User: A tyrosine near the end of the target chain stands out at this site, on a DUF2584 domain-containing protein from Bacillaceae. The binder is an antibody Fv.

Target: MTMPLTMEWTITTEGKEKRVQEKENTFTLTLQGYQVFPLEQELHVYRYSQDEHVGKAQVKELHWAKGKTTITYQLISLYSVN

Starting binder: VH: QVQLQESGPGLVKPSETLSLTCTVSGFSVSKGMWHWVRQAPGKGLEWLGVIHDGGKTNYNTPFTSRLTISVDTSKNQFSLKLSSVTAADTAVYYCARIRYFYFDHWGQGTLVTVSS VL: EIVLTQSPDFQSVTPKEKVTITCRASQSIEYDLHWYQQKPDQSPKLLIKHDSKLESGIPSRFSGSGSGTDFTLTINSLEAEDAATYYCQQQDDYAVTFGQGTKLEIK

The predicted pose of the binder on its target:
């Protein structure tokens, strides 16, 4: 019997991200449930859906508490919004 | 380990098209944000435009009618074409990559002279 | 478009002195300001990223400060090899702008 562990390979913000003041384009986002994000990979960032591509980021920190996942991520690039 | 190198003719006649290629090594051209920047002799740096991963382009306003930036993924290259050149387009041309909102790699630059 | 205006355009400086270069943005910078050094016939070299973070391998006599619209590059004890042209740079969405440059020469 195996227990597959699935990583999240995208960040969907829903406008709920908060800028970390005075840090290099860094944001926090709190998500429901315990989710796993790779820490050394470039991840696509979306606002509400894959059609709303914001850019790319790298997750710097994961925190799990009280049924929630809080990620800290740094923006790498922005895509042009049409 | 990422390296960028410009190539192309150093002399272009007025009214013709300036064409340059940047060869990328140590990184996939399909995954980066690739820029062209130029510098006229004795002048400052001037941003020309960008090609995004996925192929979308954005150009600095003065160049929107004359500039084309494209990617050739099979050769791991991106290119610049600037049409209808004049002596004002004489400059050193740099290819460069942005990550984290700053240029982290530059080519060595290539002088293009527009002259009869 | 965000315009970056540097001051001074040119400065003749004495070794071991403190040098201050300013960069003023026409509106508040969202994605931080970066500084480059360019010596004759060379590509620009990153000095300071994200307003104040020193790039690896850059001497500690260089420092950056500022926020919003007003930014400063400081060379705390000038050395002869610091004679160069200095540029500030920002990115707003996809658009990149540079300051006009500040040339430092040794007296």
């Amino acid at each position: 019997m195996t227990m597959p562990l699935t990583m999240e390979w995208t960040i969907t913000t829903e406008g709920k991200e908060k800028r970390v003041q005075e840090k290099e384009n860094t944001f926090t986002l709190t998500l429901q449930g315990y989710q796993v994000f790779p820490l050394e990979q470039e991840l696509h960032v979306y606002r509400y859906s894959q059609d709303e591509h914001v850019g790319k980021a790298q997750v710097k920190e994961l925190h799990w508490a009280k049924g929630k996942t809080t990620i800290t991520y740094q923006l790498i690039s922005l895509y042009s919004v049409n | 380990q990422v390296q960028l190198q410009e190539s192309g003719p150093g002399l272009v006649k007025p009214s013709e098209t300036l064409s340059l290629t940047c060869t990328v090594s140590g990184f996939s051209v399909s995954k980066g944000m690739w820029h062209w920047v130029r510098q006229a002799p004795g002048k400052g740096l001037e941003w020309l435009g960008v090609i995004h991963d996925g192929g979308k382009t954005n150009y600095n306003t003065p160049f929107t009618s004359r500039l084309t930036i494209s990617v050739d993924t099979s050769k791991n290259q991106f290119s610049l074409k600037l049409s209808s050149v004049t002596a004002a387009d004489t400059a050193v041309y740099y290819c460069a990559r942005i990550r984290y909102f700053y240029f982290d790699h530059w080519g060595q630059g290539t002088l293009v002279t527009v002259s009869s | 478009e965000i315009v970056l205006t540097q001051s001074p355009d040119f400065q003749s400086v004495t070794p071991k002195e403190k040098v201050t270069i300013t960069c003023r943005a026409s509106q508040s910078i969202e994605y931080d300001l970066h500084w480059y050094q360019q010596k004759p016939d060379q590509s620009p070299k990153l000095l300071i990223k994200h307003d104040s973070k020193l790039e690896s391998g850059i001497p500690s006599r260089f420092s950056g400060s500022g926020s919003g619209t007003d930014f400063t590059l400081t060379i705390n004890s000038l050395e002869a090899e610091d004679a160069a042209t200095y540029y500030c740079q920002q990115q707003d969405d996809y658009a990149v702008t540079f300051g006009q440059g500040t040339k430092l020469e040794i007296k």

How should I read the designs?

Model: Every structure and verdict here reflects a computed picture of the interface, with no experiment behind it. Each design is compared with the baseline, the best so far. HC and LC mark the binder's heavy and light chains, each numbered sequentially; unprefixed residues, like that tyrosine, Tyr79, are the target's.

User: LC Glu30 forms a salt bridge with Arg19, and LC Tyr31 rests against Asn25 and Leu78. What do LC E30Y and Y31G do?

Model: They are predicted to be harmful. No reliable pose emerges, perhaps because a charge pair and aromatic packing disappear together.

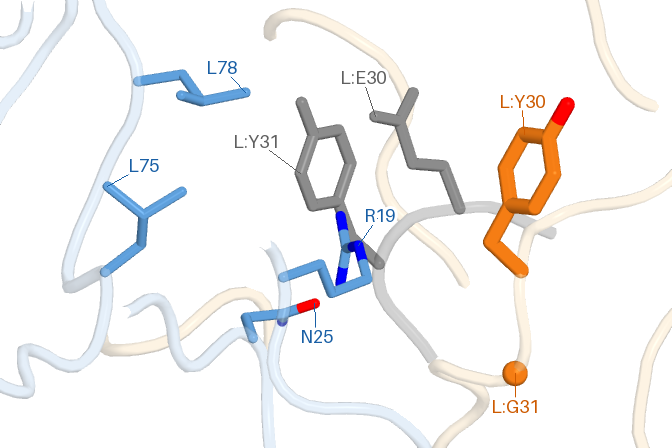
LC E30Y and Y31G overlaid on the baseline pose near Arg19, Asn25 and Leu78, with old side chains gray, new ones orange and target residues blue. Dashes in these pictures mark polar contacts in a single prediction; the discussion ignores those that don't recur across predictions.

User: How about HC R99M with LC Y94V? HC Arg99 pairs with Glu42 and touches Ile76; LC Tyr94 grazes Ser80.

Model: The prediction is harmful, and the binder's placement becomes uncertain. Losing the salt bridge is a plausible cause.

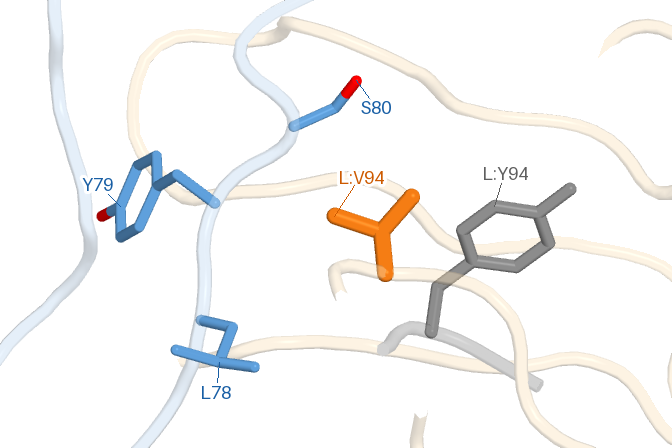
LC Y94V near Leu78, Tyr79 and Ser80.

User: HC Lys56 hydrogen-bonds to Ser80's backbone. What if HC K56G accompanies LC E30D, which shortens Arg19's partner?

Model: This pair comes out as harmful, with no dependable pose. Glycine cannot supply that side-chain bond, and aspartate may reach Arg19 poorly.

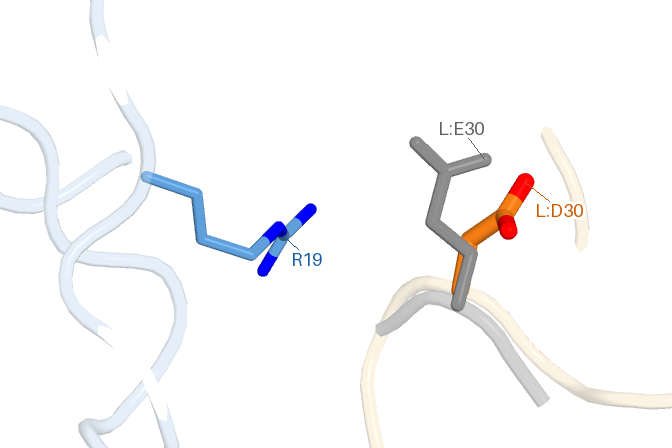
LC E30D overlaid on the baseline pose beside Arg19.

User: And HC F101P alone, where phenylalanine contacts Asn25, Leu75 and Leu78?

Model: It is predicted to be harmful. The pose is unresolved; proline removes the aromatic ring and may distort CDR-H3.

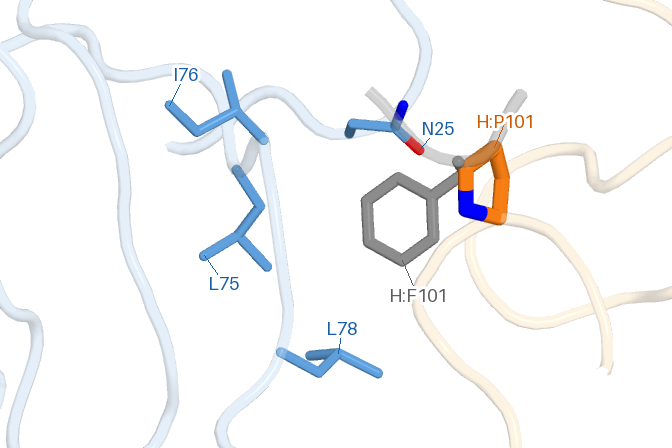
HC F101P near Asn25, Leu75 and Leu78.

User: What about HC F101L there, plus LC D93L, whose aspartate skims Leu78, Tyr79 and Ser80?

Model: Predicted to be helpful, both mutations enter the baseline. HC Leu101 meets Leu75, Ser77 and Leu78, while LC Leu93 touches Leu78 and bonds backbone to backbone with Val81. HC Met33 gains packing against Ser77 and Tyr79, and HC Asn58 a hydrogen bond to Ser80. Enclosing Leu78 in nonpolar side chains may help, though neither mutation can be credited alone.

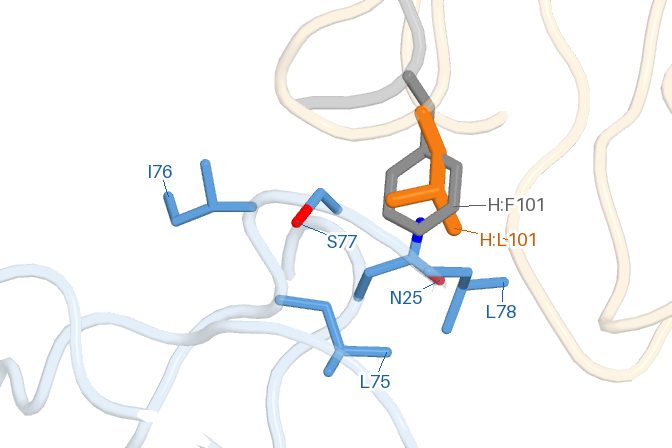
HC F101L beside Leu75, Ser77 and Leu78.

User: LC Asp92 only brushes Leu78 and Ser80. How does LC D92M fare?

Model: It is expected to be harmful. Methionine scarcely reaches Leu78, and LC Leu93 loses its bond to Val81, suggesting a shifted loop.

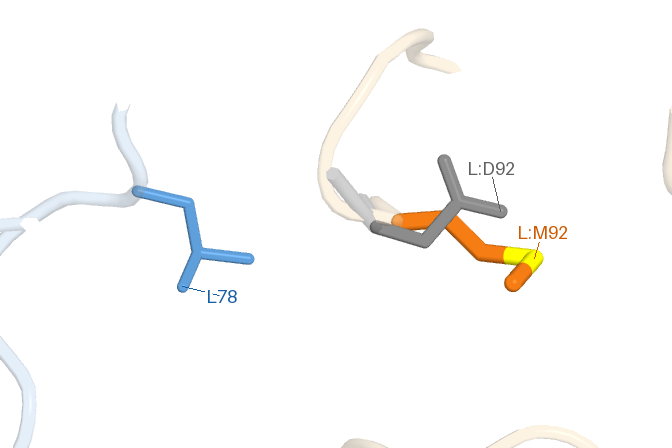
LC D92M near Leu78.

User: HC Gly54 has no consistent target contact. What follows from HC G54N?

Model: This mutation is predicted to be very helpful and is carried forward. Asparagine lies against Tyr79, and HC Asn58 gains a hydrogen bond to Asn82's backbone. A side chain here probably fills space beside the ring and steadies CDR-H2.

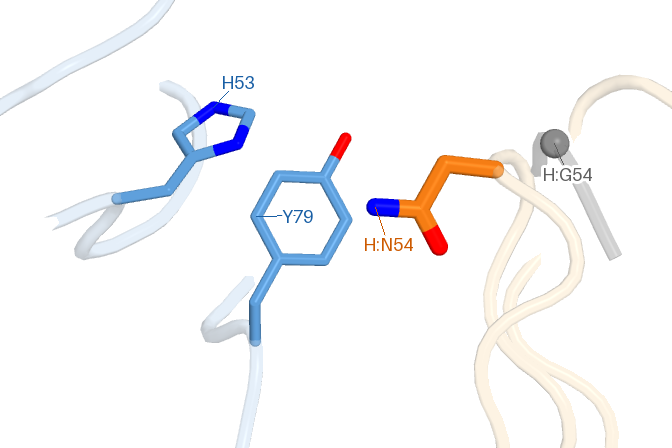
HC G54N near target His53 and Tyr79.

User: Consider HC D53I with N58L. HC Asp53 pairs with Lys56 and hydrogen-bonds to Tyr79; HC Asn58 bonds to Ser80 and Asn82.

Model: The predicted effect is very harmful. Isoleucine still touches Lys56 and Tyr79, and leucine Ser80, but the salt bridge and hydrogen bonds vanish. Packing apparently cannot replace them.

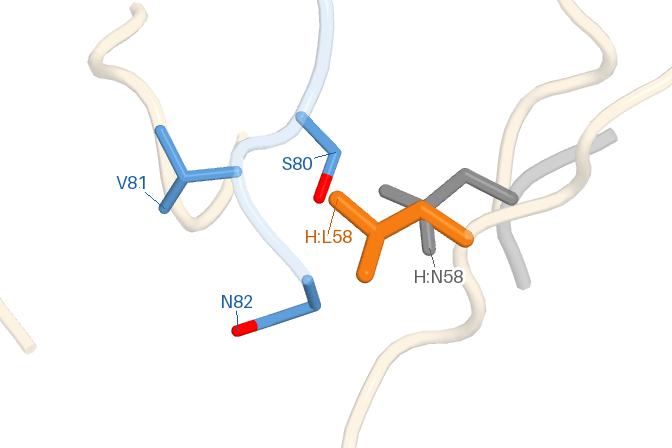
HC N58L beside Ser80, Val81 and Asn82.

User: LC Asp32 pairs with Arg19 and hydrogen-bonds to Asn25, while LC Tyr94 skims the tail, Ser80 to Asn82. What of LC D32E with Y94P?

Model: Together they are predicted to be severely harmful. Glutamate contacts Glu24 and Asn25 but loses Arg19. Proline meets Ser80, while the bonds from HC Asn58 to Asn82 and LC Leu93 to Val81 disappear. The longer acid may fit poorly, or proline may bend CDR-L3.

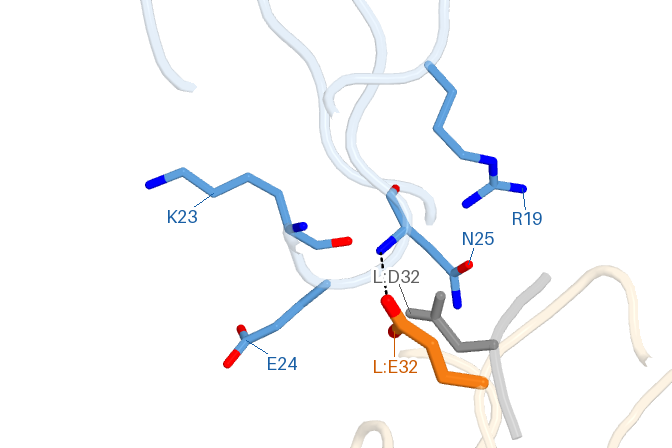
LC D32E near Arg19, Glu24 and Asn25.

User: And LC Y31R with Y94F? LC Tyr31 now lies against Asn25, Phe27, Leu75 and Leu78; LC Tyr94 still skims the tail.

Model: Very harmful, by prediction, and without a trustworthy pose. Arginine probably suits that largely nonpolar patch poorly, although its effect is not isolated.

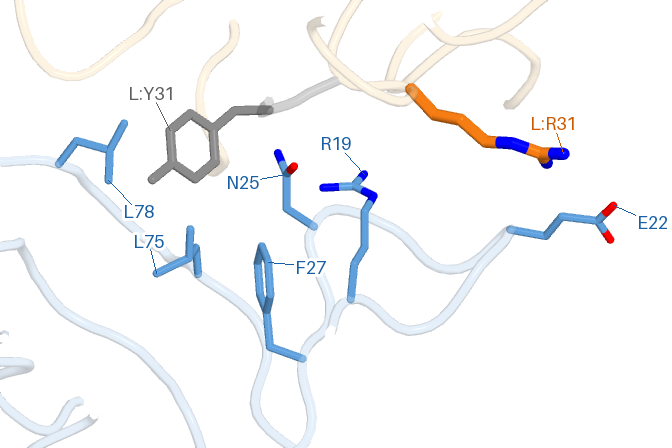
LC Y31R overlaid on the baseline pose near Asn25, Phe27, Leu75 and Leu78.

User: What if HC N54I replaces the asparagine on Tyr79, and LC Y94K the tyrosine grazing the tail?

Model: This design is predicted to be helpful and becomes the baseline. Isoleucine stays on Tyr79, and lysine hardly engages the tail. The contacts are essentially unchanged and do not explain the gain.

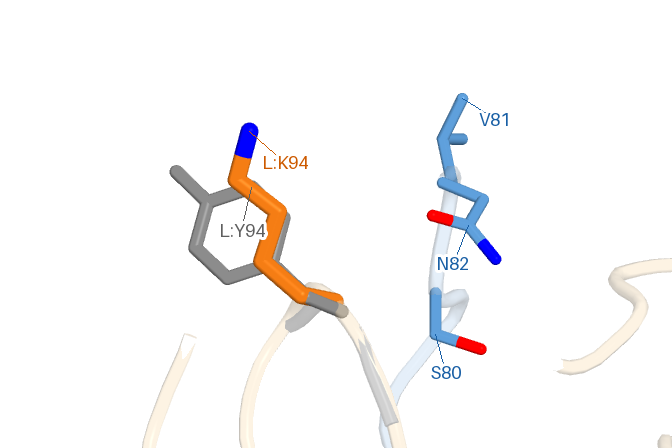
LC Y94K near Ser80, Val81 and Asn82.

User: With HC Ile54 resting on Tyr79, what does HC I54L do?

Model: The swap is predicted to be harmful. Leucine keeps that contact, but HC Asn58 loses its Val81 packing and its bond to Asn82's backbone. Side-chain shape may influence how the loop sits.

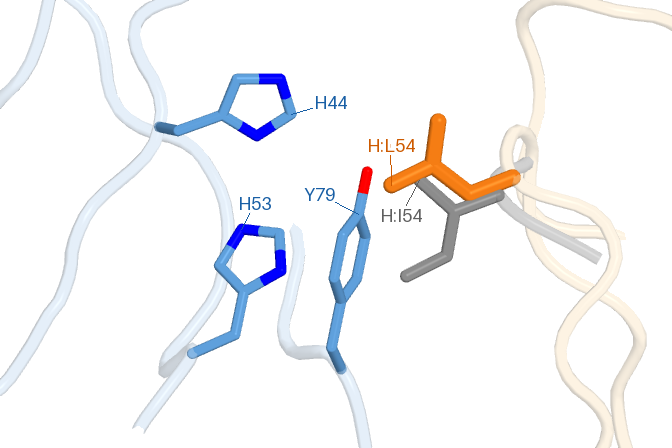
HC I54L near target His44, His53 and Tyr79.

User: HC Leu101 contacts Ser77 and Leu78, and LC Lys94 brushes the tail. How about HC L101F with LC K94R?

Model: The predictions class this as harmful. Phenylalanine reaches Asn25, Leu75, Ile76 and Leu78 but leaves Ser77, arginine stays peripheral, and HC Asn58 loses packing against Asn82. A looser fit at the tail might outweigh the ring's reach.

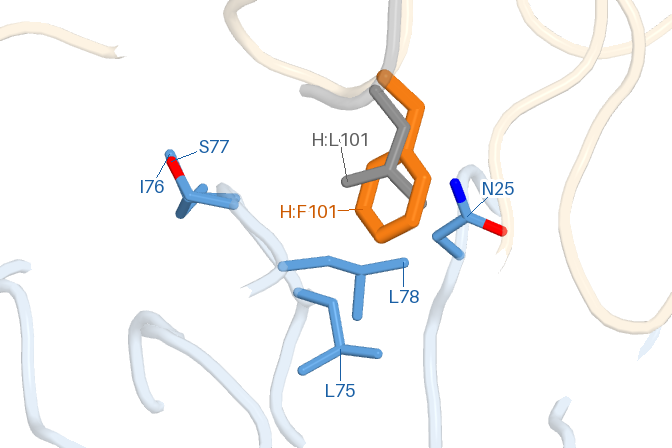
HC L101F among Asn25, Leu75, Ile76, Ser77 and Leu78.

User: HC His52 touches Tyr79 and bonds to Ser80's backbone. What happens with HC H52T plus L101V, trimming the leucine on Ser77 and Leu78?

Model: A strongly harmful effect is predicted. Threonine retains only Tyr79, and valine only Leu78. HC Tyr100 gains packing, but HC Met33, HC Asp53 and HC Asn58 each give up contact. The smaller side chains probably fall short.

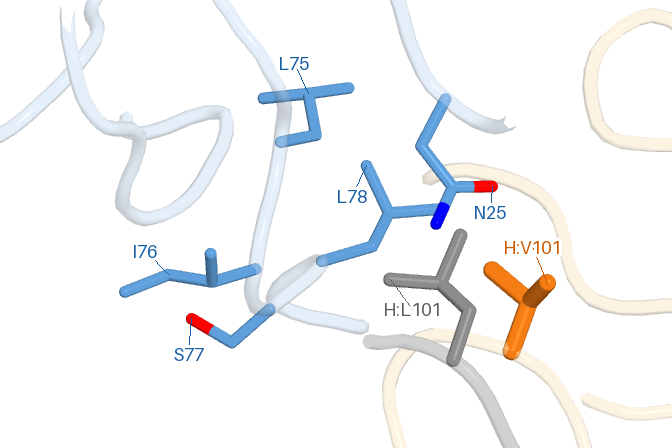
HC L101V beside Ser77 and Leu78.

User: And HC L101W at that same spot, with LC L93N? LC Leu93 touches Val54 and Leu78 and bonds to Val81.

Model: These are predicted to be very harmful, leaving no convincing pose. Tryptophan may crowd the site, while asparagine sacrifices nonpolar surface.

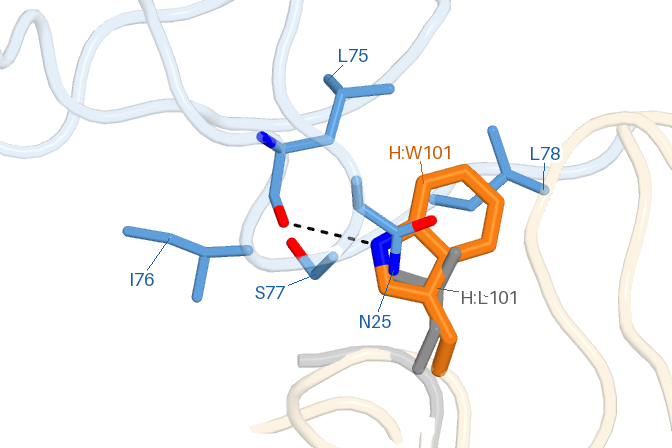
HC L101W near Leu75, Ser77 and Leu78.

User: Which design is best overall?

Model: The one carrying HC G54I and F101L with LC D93L and Y94K. It ranks far above the start, with a confidently predicted interface.

Final binder: VH: QVQLQESGPGLVKPSETLSLTCTVSGFSVSKGMWHWVRQAPGKGLEWLGVIHDIGKTNYNTPFTSRLTISVDTSKNQFSLKLSSVTAADTAVYYCARIRYLYFDHWGQGTLVTVSS VL: EIVLTQSPDFQSVTPKEKVTITCRASQSIEYDLHWYQQKPDQSPKLLIKHDSKLESGIPSRFSGSGSGTDFTLTINSLEAEDAATYYCQQQDLKAVTFGQGTKLEIK

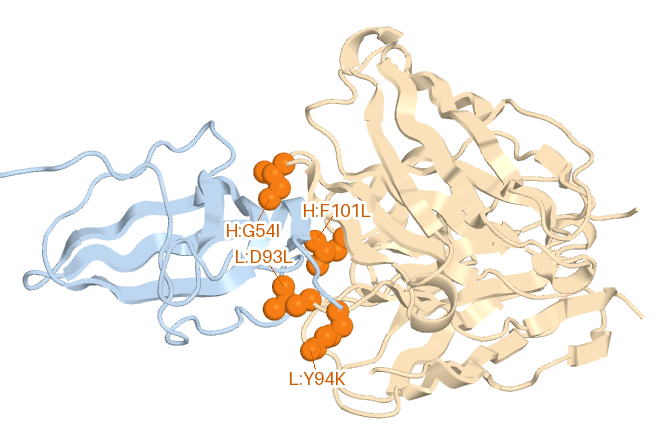
The whole final complex, with the target pale blue, the binder pale orange and side chains that differ from the start as orange spheres.

User: What does this target want from a binder?

Model: The predictions favor nonpolar packing around Leu78, from HC Leu101, LC Leu93 and LC Tyr31, and cover for Tyr79, from HC Met33, HC His52 and HC Ile54. HC Tyr100 adds a backbone bond to Ile76. Around these, they favor matched charges: HC Asp53 with Lys56, HC Arg99 with Glu42, and LC Asp32 with Arg19. Hydrogen bonds from HC His52, HC Asn58 and the LC Leu93 backbone hold the tail.

Single mutations argue against proline at HC 101, glycine or leucine at HC 54, and methionine at LC 92. Paired mutations suggest, less certainly, avoiding nonpolar replacements for the polar anchors, loss of the LC Tyr31 ring, and side chains larger or smaller than leucine at HC 101.